# Editing a minibinder against an AraC family regulator

The target is an AraC family transcriptional regulator from Clostridium perfringens, possibly a single domain of it.

Target sequence: MVREIINYLKENYKEEISIDHICNHVAFSKYYTCRTFKKVTGQTILDYINHIRCINARNLILYNGYTISESAYKSGFNNLSYFSKTYKKYMGLLPSEEKNT

Starting binder: MSPEERRQEAILALLEAKQDLTDEIDALLDNAPELGLTDAQVERRGNALYSQISRIDRRIARLRAQ

Predicted structure:
Amino acid sequence: MVREIINYLKENYKEEISIDHICNHVAFSKYYTCRTFKKVTGQTILDYINHIRCINARNLILYNGYTISESAYKSGFNNLSYFSKTYKKYMGLLPSEEKNT
Amino acid sequence: MSPEERRQEAILALLEAKQDLTDEIDALLDNAPELGLTDAQVERRGNALYSQISRIDRRIARLRAQ
Repeated sequence: MVREIINYLKENYKEEISIDHICNHVAFSKYYTCRTFKKVTGQTILDYINHIRCINARNLILYNGYTISESAYKSGFNNLSYFSKTYKKYMGLLPSEEKNT
Repeated sequence: MSPEERRQEAILALLEAKQDLTDEIDALLDNAPELGLTDAQVERRGNALYSQISRIDRRIARLRAQ
């Protein structure tokens, strides 16, 4: 189950993801799915999604020549302010600080 | 404040509310034994929180479509 969820997230994180779609995909209840996912990974499903989105955005910023805005939206973020806050949480610095080397 | 700026602030507020609900689920799962909650009580509370997240997701999608 957890590996199936991780594979689904890795294939779909650039799009909008809902907890309802994840639970329907794995055919388990919301409670069981989310408890098991956190027990195995150490993170909630939302936090896991945000983390992998930030990893992708960093790669786009550093190695693929995209702007910060392009990188955020291509990684599945909906809002630049939220992206910047979330990025700092996981990467330790703001996205703008990556390009100021 | 322009209509677009108001829309973006609404999306941000919804994303922050979603994160707060996610943190509540995390705390519920971590603290359920200490709180003396049965598995059924934890499931009921967790499902209610996920229902609120589902409503937030639909509202964000609607605002993005404007």

Every structure and outcome here is a computed prediction, with no binding measurement behind it.

## 1. D26S/A61S

D26S/A61S is computed to be favorable and becomes the template, the best design so far and the basis for further edits. In the binder's first helix, Asp26 lies against target Lys38 and Thr44 and forms a salt bridge with the lysine. The smaller Ser26 hydrogen-bonds to that lysine instead. In the second helix, Ala61 only grazes target Glu16, whereas Ser61 has a hydroxyl that bonds to it. Small polar groups may suit both sites, though the gain cannot be assigned to either edit.

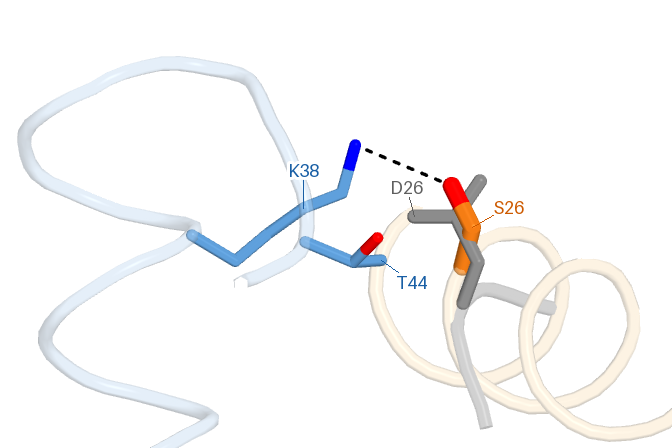
D26S beside target Lys38 and Thr44, with the old side chain in gray, the new one in orange and target residues in blue. Each close-up shows one of several predicted models, with close polar atoms joined by dashes; the text counts only contacts that most of the models share.

## 2. D30A/E43D

The pair D30A/E43D is computed to be unfavorable. Alanine cannot keep the salt bridge from binder Asp30 to target Lys38, and binder Ser26 also loses its bond to that lysine. In the second helix, Asp43 rests on target Tyr31 as Glu43 does. Losing polar partners for the lysine is the likelier cause, but neither edit is tested alone.

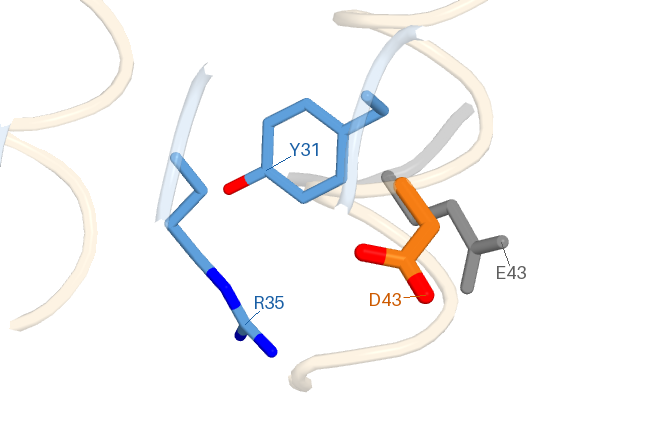
E43D with target Tyr31 and Arg35.

## 3. R64E

R64E leaves the prediction about the same, so the template stands. Binder Arg64, near the C-terminus, forms a salt bridge with target Glu16 and leans on target Asn78. Glu64 brings like charges together but adds a hydrogen bond to Asn78, while several other contacts shift. The new bond may offset the repulsion, and the salt bridge appears dispensable.

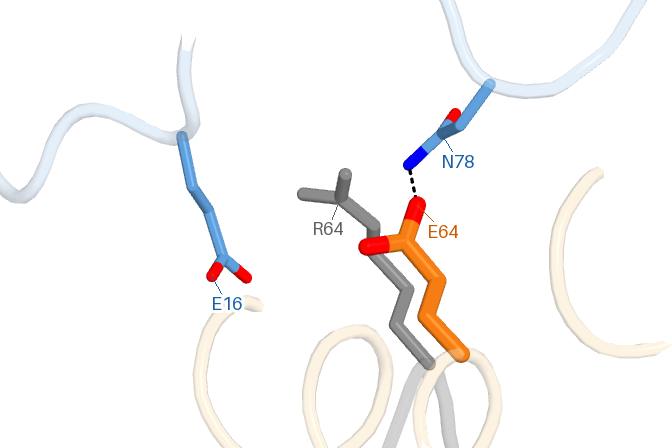
R64E with target Glu16 and Asn78.

## 4. I11T

Computed to be favorable, I11T joins the template. Binder position 11, in the first helix, only brushes the target loop residues Asn78 and Asn79, whether it holds isoleucine or threonine. A smaller, more polar side chain might sit more comfortably beside these amides, but the contacts do not explain the gain.

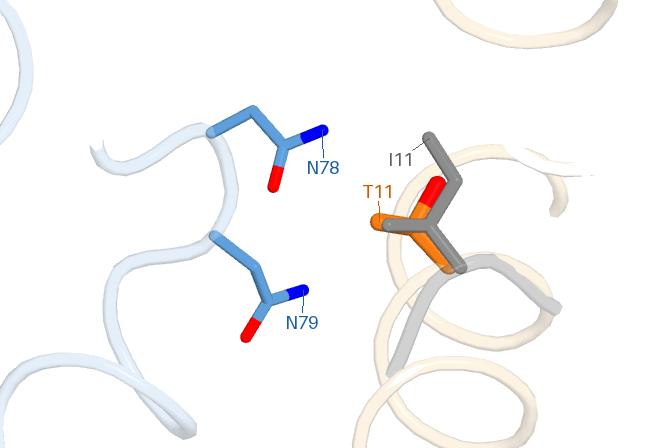
I11T with target Asn78 and Asn79.

## 5. V42A

V42A is computed to be roughly neutral and is not kept. At this site in the binder's second helix, alanine still meets target Tyr31, so valine's extra bulk seems unnecessary. Elsewhere, binder Tyr50 and Ile53 gain contact with target Ile19 and Leu46, respectively. The binder also gains a backbone hydrogen bond between Ser26 and target Lys38, but loses the bond from Ser61 to target Glu16.

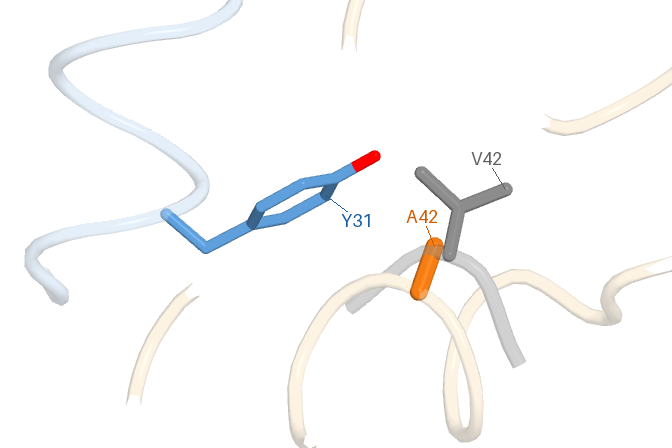
V42A with target Tyr31.

## 6. S54D

With S54D, the change is computed to be unfavorable. Binder Ser54, in the second helix, hydrogen-bonds to both Asp20 and Lys30 of the target. Asp54 forms a salt bridge with the lysine but puts a negative charge beside Asp20, which also loses its salt bridge to binder Arg58. A neutral hydroxyl probably fits better between opposite charges because it can partner either one.

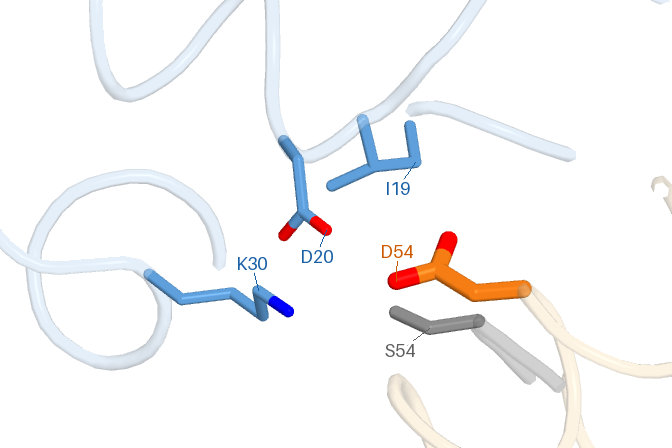
S54D with target Ile19, Asp20 and Lys30.

## 7. S26D/S61A

S26D/S61A is computed to be unfavorable, and both serines stay. Binder Asp26 recovers its salt bridge to target Lys38 and its contact with Thr44, while Ala61 has no lasting hold on the target. This reversal of design 1 supports the serine pair in a template that now carries Thr11, though it still does not separate their contributions.

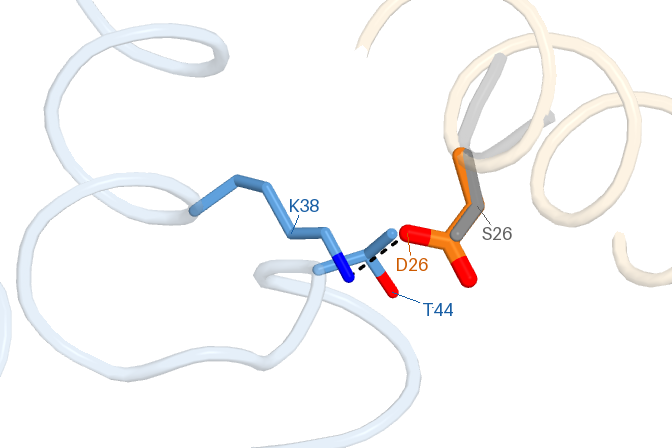
S26D with target Lys38 and Thr44.

## 8. L29F

The prediction hardly moves with L29F, and the template keeps leucine. Binder Leu29, late in the first helix, rests against target Arg35 and Lys38, whose long side chains offer nonpolar surface below their charged tips. Phe29 retains these contacts and reaches target Tyr31. There is apparently room for a ring, but no clear reward for it.

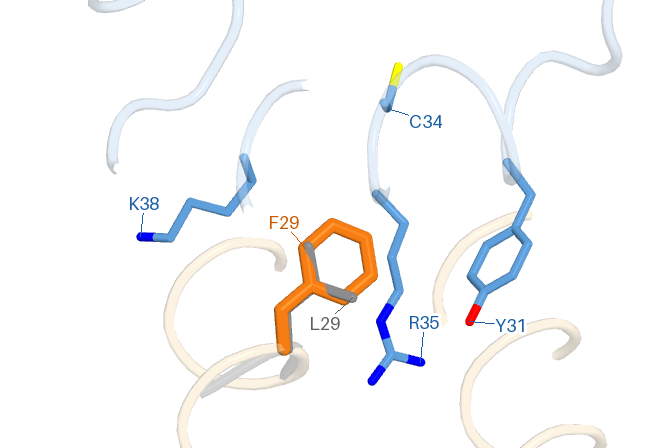
L29F with target Tyr31, Cys34, Arg35 and Lys38.

## 9. I60T

I60T is computed to make little difference and is left out. Both side chains only skim target Asn78 from the binder's second helix, which may be why polarity matters little here. The salt bridge between binder Glu16 and target Lys85 also disappears without an evident net cost.

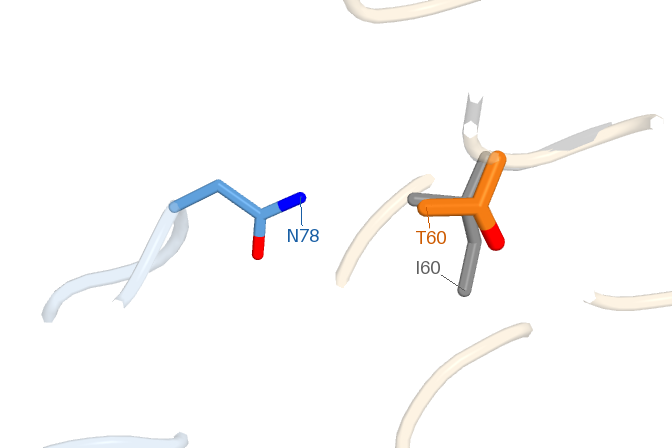
I60T with target Asn78.

## 10. L12M/K18F

L12M/K18F is computed to be strongly unfavorable. In the template's first helix, Leu12 nestles against target Asn79, Ser81 and Tyr82, and Lys18 lies along target Leu46. The edited binder cannot be placed reliably on the target, so its contacts are unknown. Flexible methionine may fit less snugly than branched leucine, or the rigid phenylalanine ring may crowd its site, and either or both could be responsible.

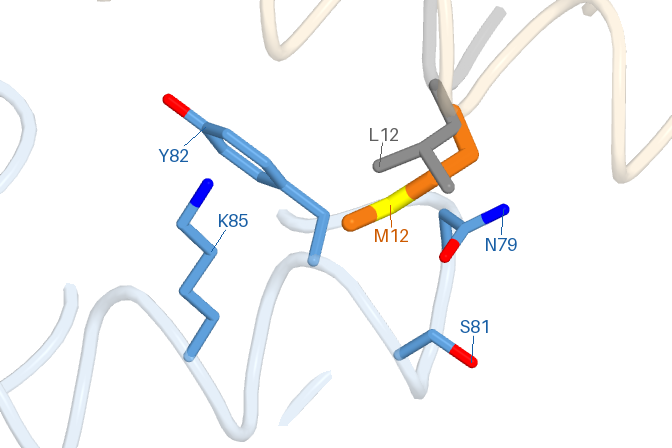
L12M with target Asn79, Ser81, Tyr82 and Lys85.

## 11. T22D

T22D is computed to be favorable and is carried forward. Binder Thr22, midway along the first helix, sits against target Thr44 and Leu46. Asp22 keeps that packing and hydrogen-bonds to Thr44, while binder Gln19 gains a bond to target Asn50. These bonds seem to outweigh the new carboxylate's closeness to target Asp47. As design 3 also suggests, a nearby like charge may be tolerable when the side chain gains a hydrogen bond.

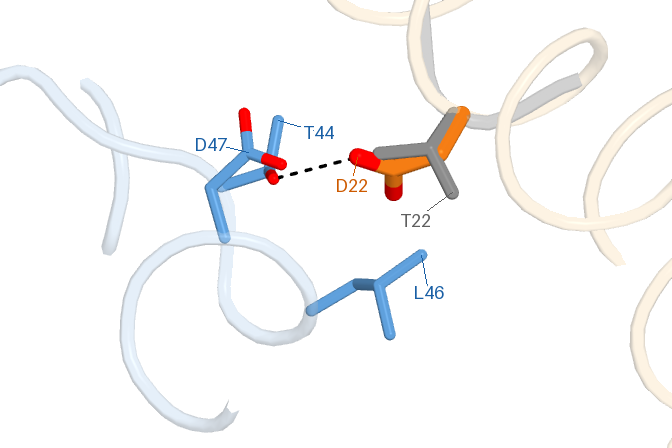
T22D with target Thr44, Leu46 and Asp47.

## 12. E43L/N47Y

The combination E43L/N47Y is computed to be highly unfavorable. In the template's second helix, Glu43 rests on target Tyr31 and Asn47 lightly touches it. Leucine and tyrosine could in principle cover more of that ring, but the model finds no dependable arrangement for the complex. Added bulk or lost polar groups may be to blame, with no new contacts available to tell.

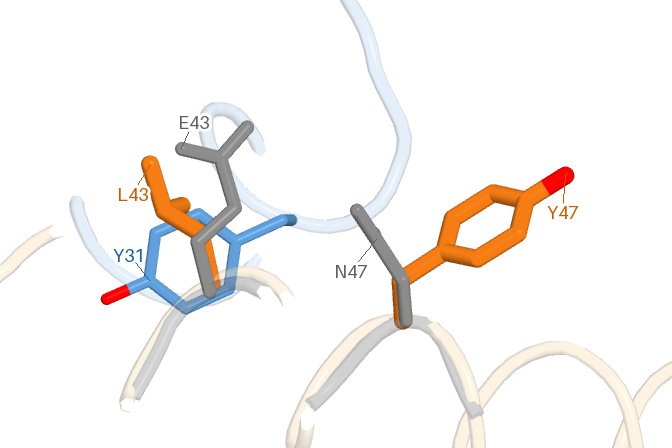
E43L/N47Y beside target Tyr31, with the variant laid onto the template's pose.

## 13. Q8E/T11I

Q8E/T11I is computed to be unfavorable and is dropped. Binder Gln8 hydrogen-bonds to target Asn79 through both backbone and side chain. Glu8, which lacks the amide donor, keeps only the backbone bond, and Ile11 grazes target Asn78 but no longer Asn79. Binder Asp57 and Arg58 also lose their links to target Ile19 and Asp20. Because this design undoes the favorable I11T edit, the decline need not come from Glu8.

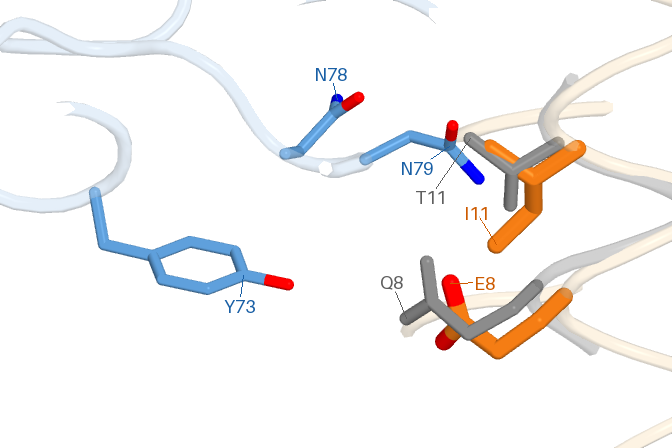
Q8E/T11I with target Tyr73, Asn78 and Asn79.

## 14. E16D/I60V

E16D/I60V comes out about level with the template in the computation and is not adopted. Binder Glu16, in the first helix, only just reaches target Lys85 in this template, whereas Asp16 forms a salt bridge with it. Val60, like Ile60, has slight contact with target Asn78. Together with design 9, this suggests that the bridge to Lys85 counts for little.

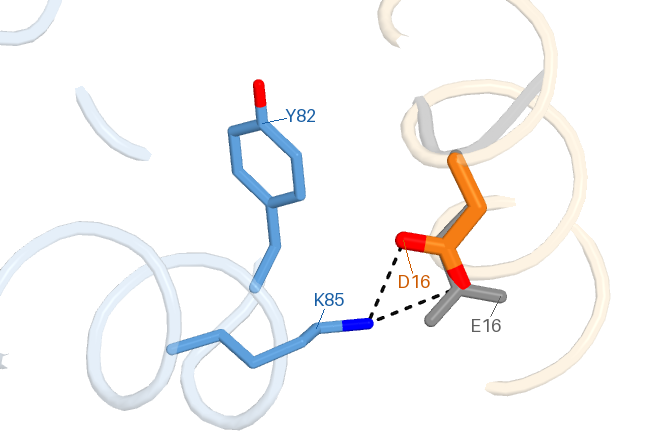
E16D with target Tyr82 and Lys85.

## 15. K18R/D57E

No clear change is computed for K18R/D57E, and the template remains. Binder Arg18 lies along target Leu46 as lysine does. In the second helix, Glu57 retains aspartate's contact with target Ser18 and its hydrogen bond to the backbone of target Ile19. Binder Leu15 adds a contact with target Asn79. Both edits preserve charge and partners, which probably explains their tolerance.

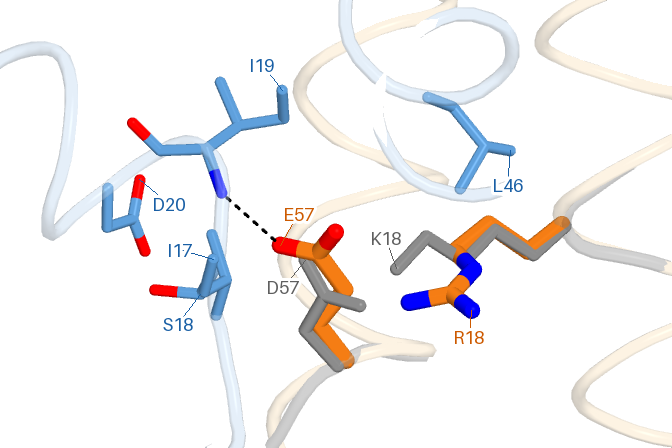
K18R/D57E with target Ser18, Ile19, Asp20 and Leu46.

## 16. L29I/V42A

Together, L29I/V42A is computed to be favorable, giving a new template. Binder Ile29 keeps leucine's contacts with target Arg35 and Lys38 and adds Tyr31 and Cys34. Ala42 stays against target Tyr31, which binder Leu28 now reaches too. Farther away, binder Leu15 replaces Leu12 against target Asn79, and binder Asp57 lets go of target Ser18 and Ile19.

V42A alone is neutral in design 5, which points toward isoleucine's shape as the source of the gain. That comparison uses an earlier template, however, and the smaller alanine may help Ile29 settle in.

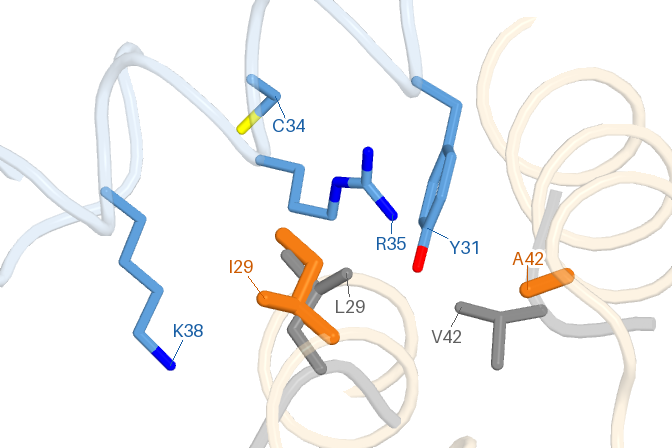
L29I/V42A with target Tyr31, Cys34, Arg35 and Lys38.

## 17. L12N/I29Y

L12N/I29Y is computed to be very unfavorable. Binder Asn12 gives up leucine's packing on target Ser81 and Tyr82, instead touching Asn79 and hydrogen-bonding to the Tyr82 backbone. Binder Tyr29 keeps target Tyr31, Cys34 and Arg35 but loses Lys38. Nearby, binder Leu28 leaves target Tyr31, and binder Glu43 and Asn47 lose hydrogen bonds to target Ser29 and the Tyr31 backbone.

Design 8 tolerates a ring at position 29, so the loss of Leu12 is a reasonable suspect. Yet the disturbance around Tyr29 means either edit could contribute.

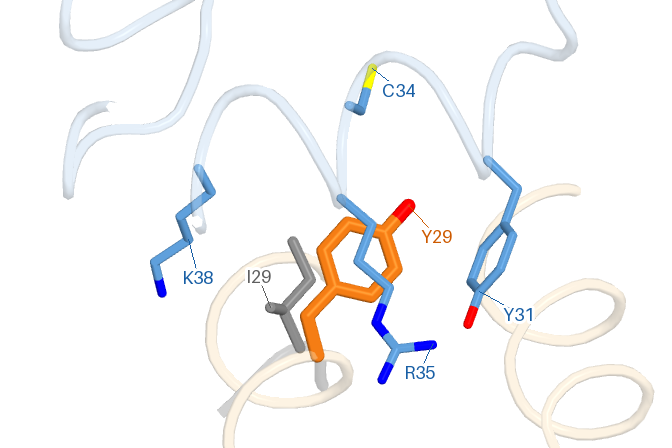
I29Y with target Tyr31, Cys34, Arg35 and Lys38.

## What the predictions favor

The best overall is design 16, carrying I11T/T22D/D26S/L29I/V42A/A61S. It is computed to be far more favorable than the starting binder, and its interface is modelled with confidence.

Final binder: MSPEERRQEATLALLEAKQDLDDEISALIDNAPELGLTDAQAERRGNALYSQISRIDRRISRLRAQ

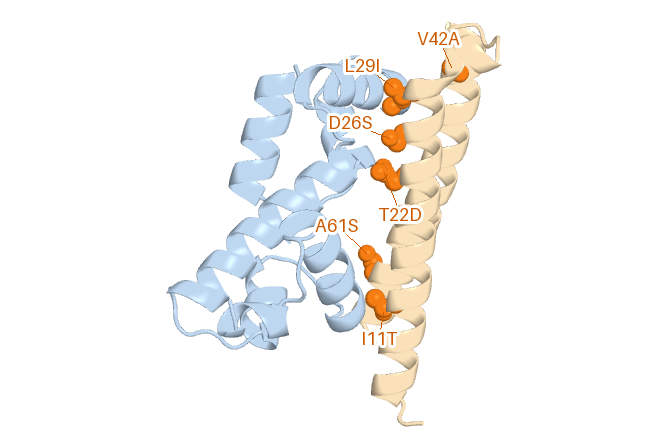
The final complex, with the target in pale blue, the binder in pale orange and side chains that differ from the start as orange spheres.

The predictions favor aliphatic side chains at both ends of the first helix's contact surface. Binder Leu12 and Leu15 cover target Tyr82, while Ile29 fits among target Tyr31, Cys34, Arg35 and Lys38, with Ala42 nearby. Both designs that replace Leu12 fare very poorly, although each carries a second edit. Binder Tyr50 spans target Ile19, Lys30, Tyr31 and Cys34, but is never varied, so its importance is untested.

Around this packing, the predictions favor compact polar groups. Binder Asp22 bonds to target Thr44, Ser26 and Asp30 to target Lys38, Ser54 to target Asp20, and Ser61 to target Glu16. Threonine is preferred to isoleucine at binder position 11, next to Gln8 and its bonds to target Asn79. Binder positions 16, 57, 60 and 64 tolerate the edits tried.

The predictions argue against an acid at binder position 54 and against stripping target Lys38 of its polar partners. They also discourage hydrophobic replacements at binder positions 43 and 47 together, and phenylalanine at 18 combined with methionine at 12. Salt bridges alone are a poor guide on this target, where the favored designs combine close packing with well-placed hydrogen bonds.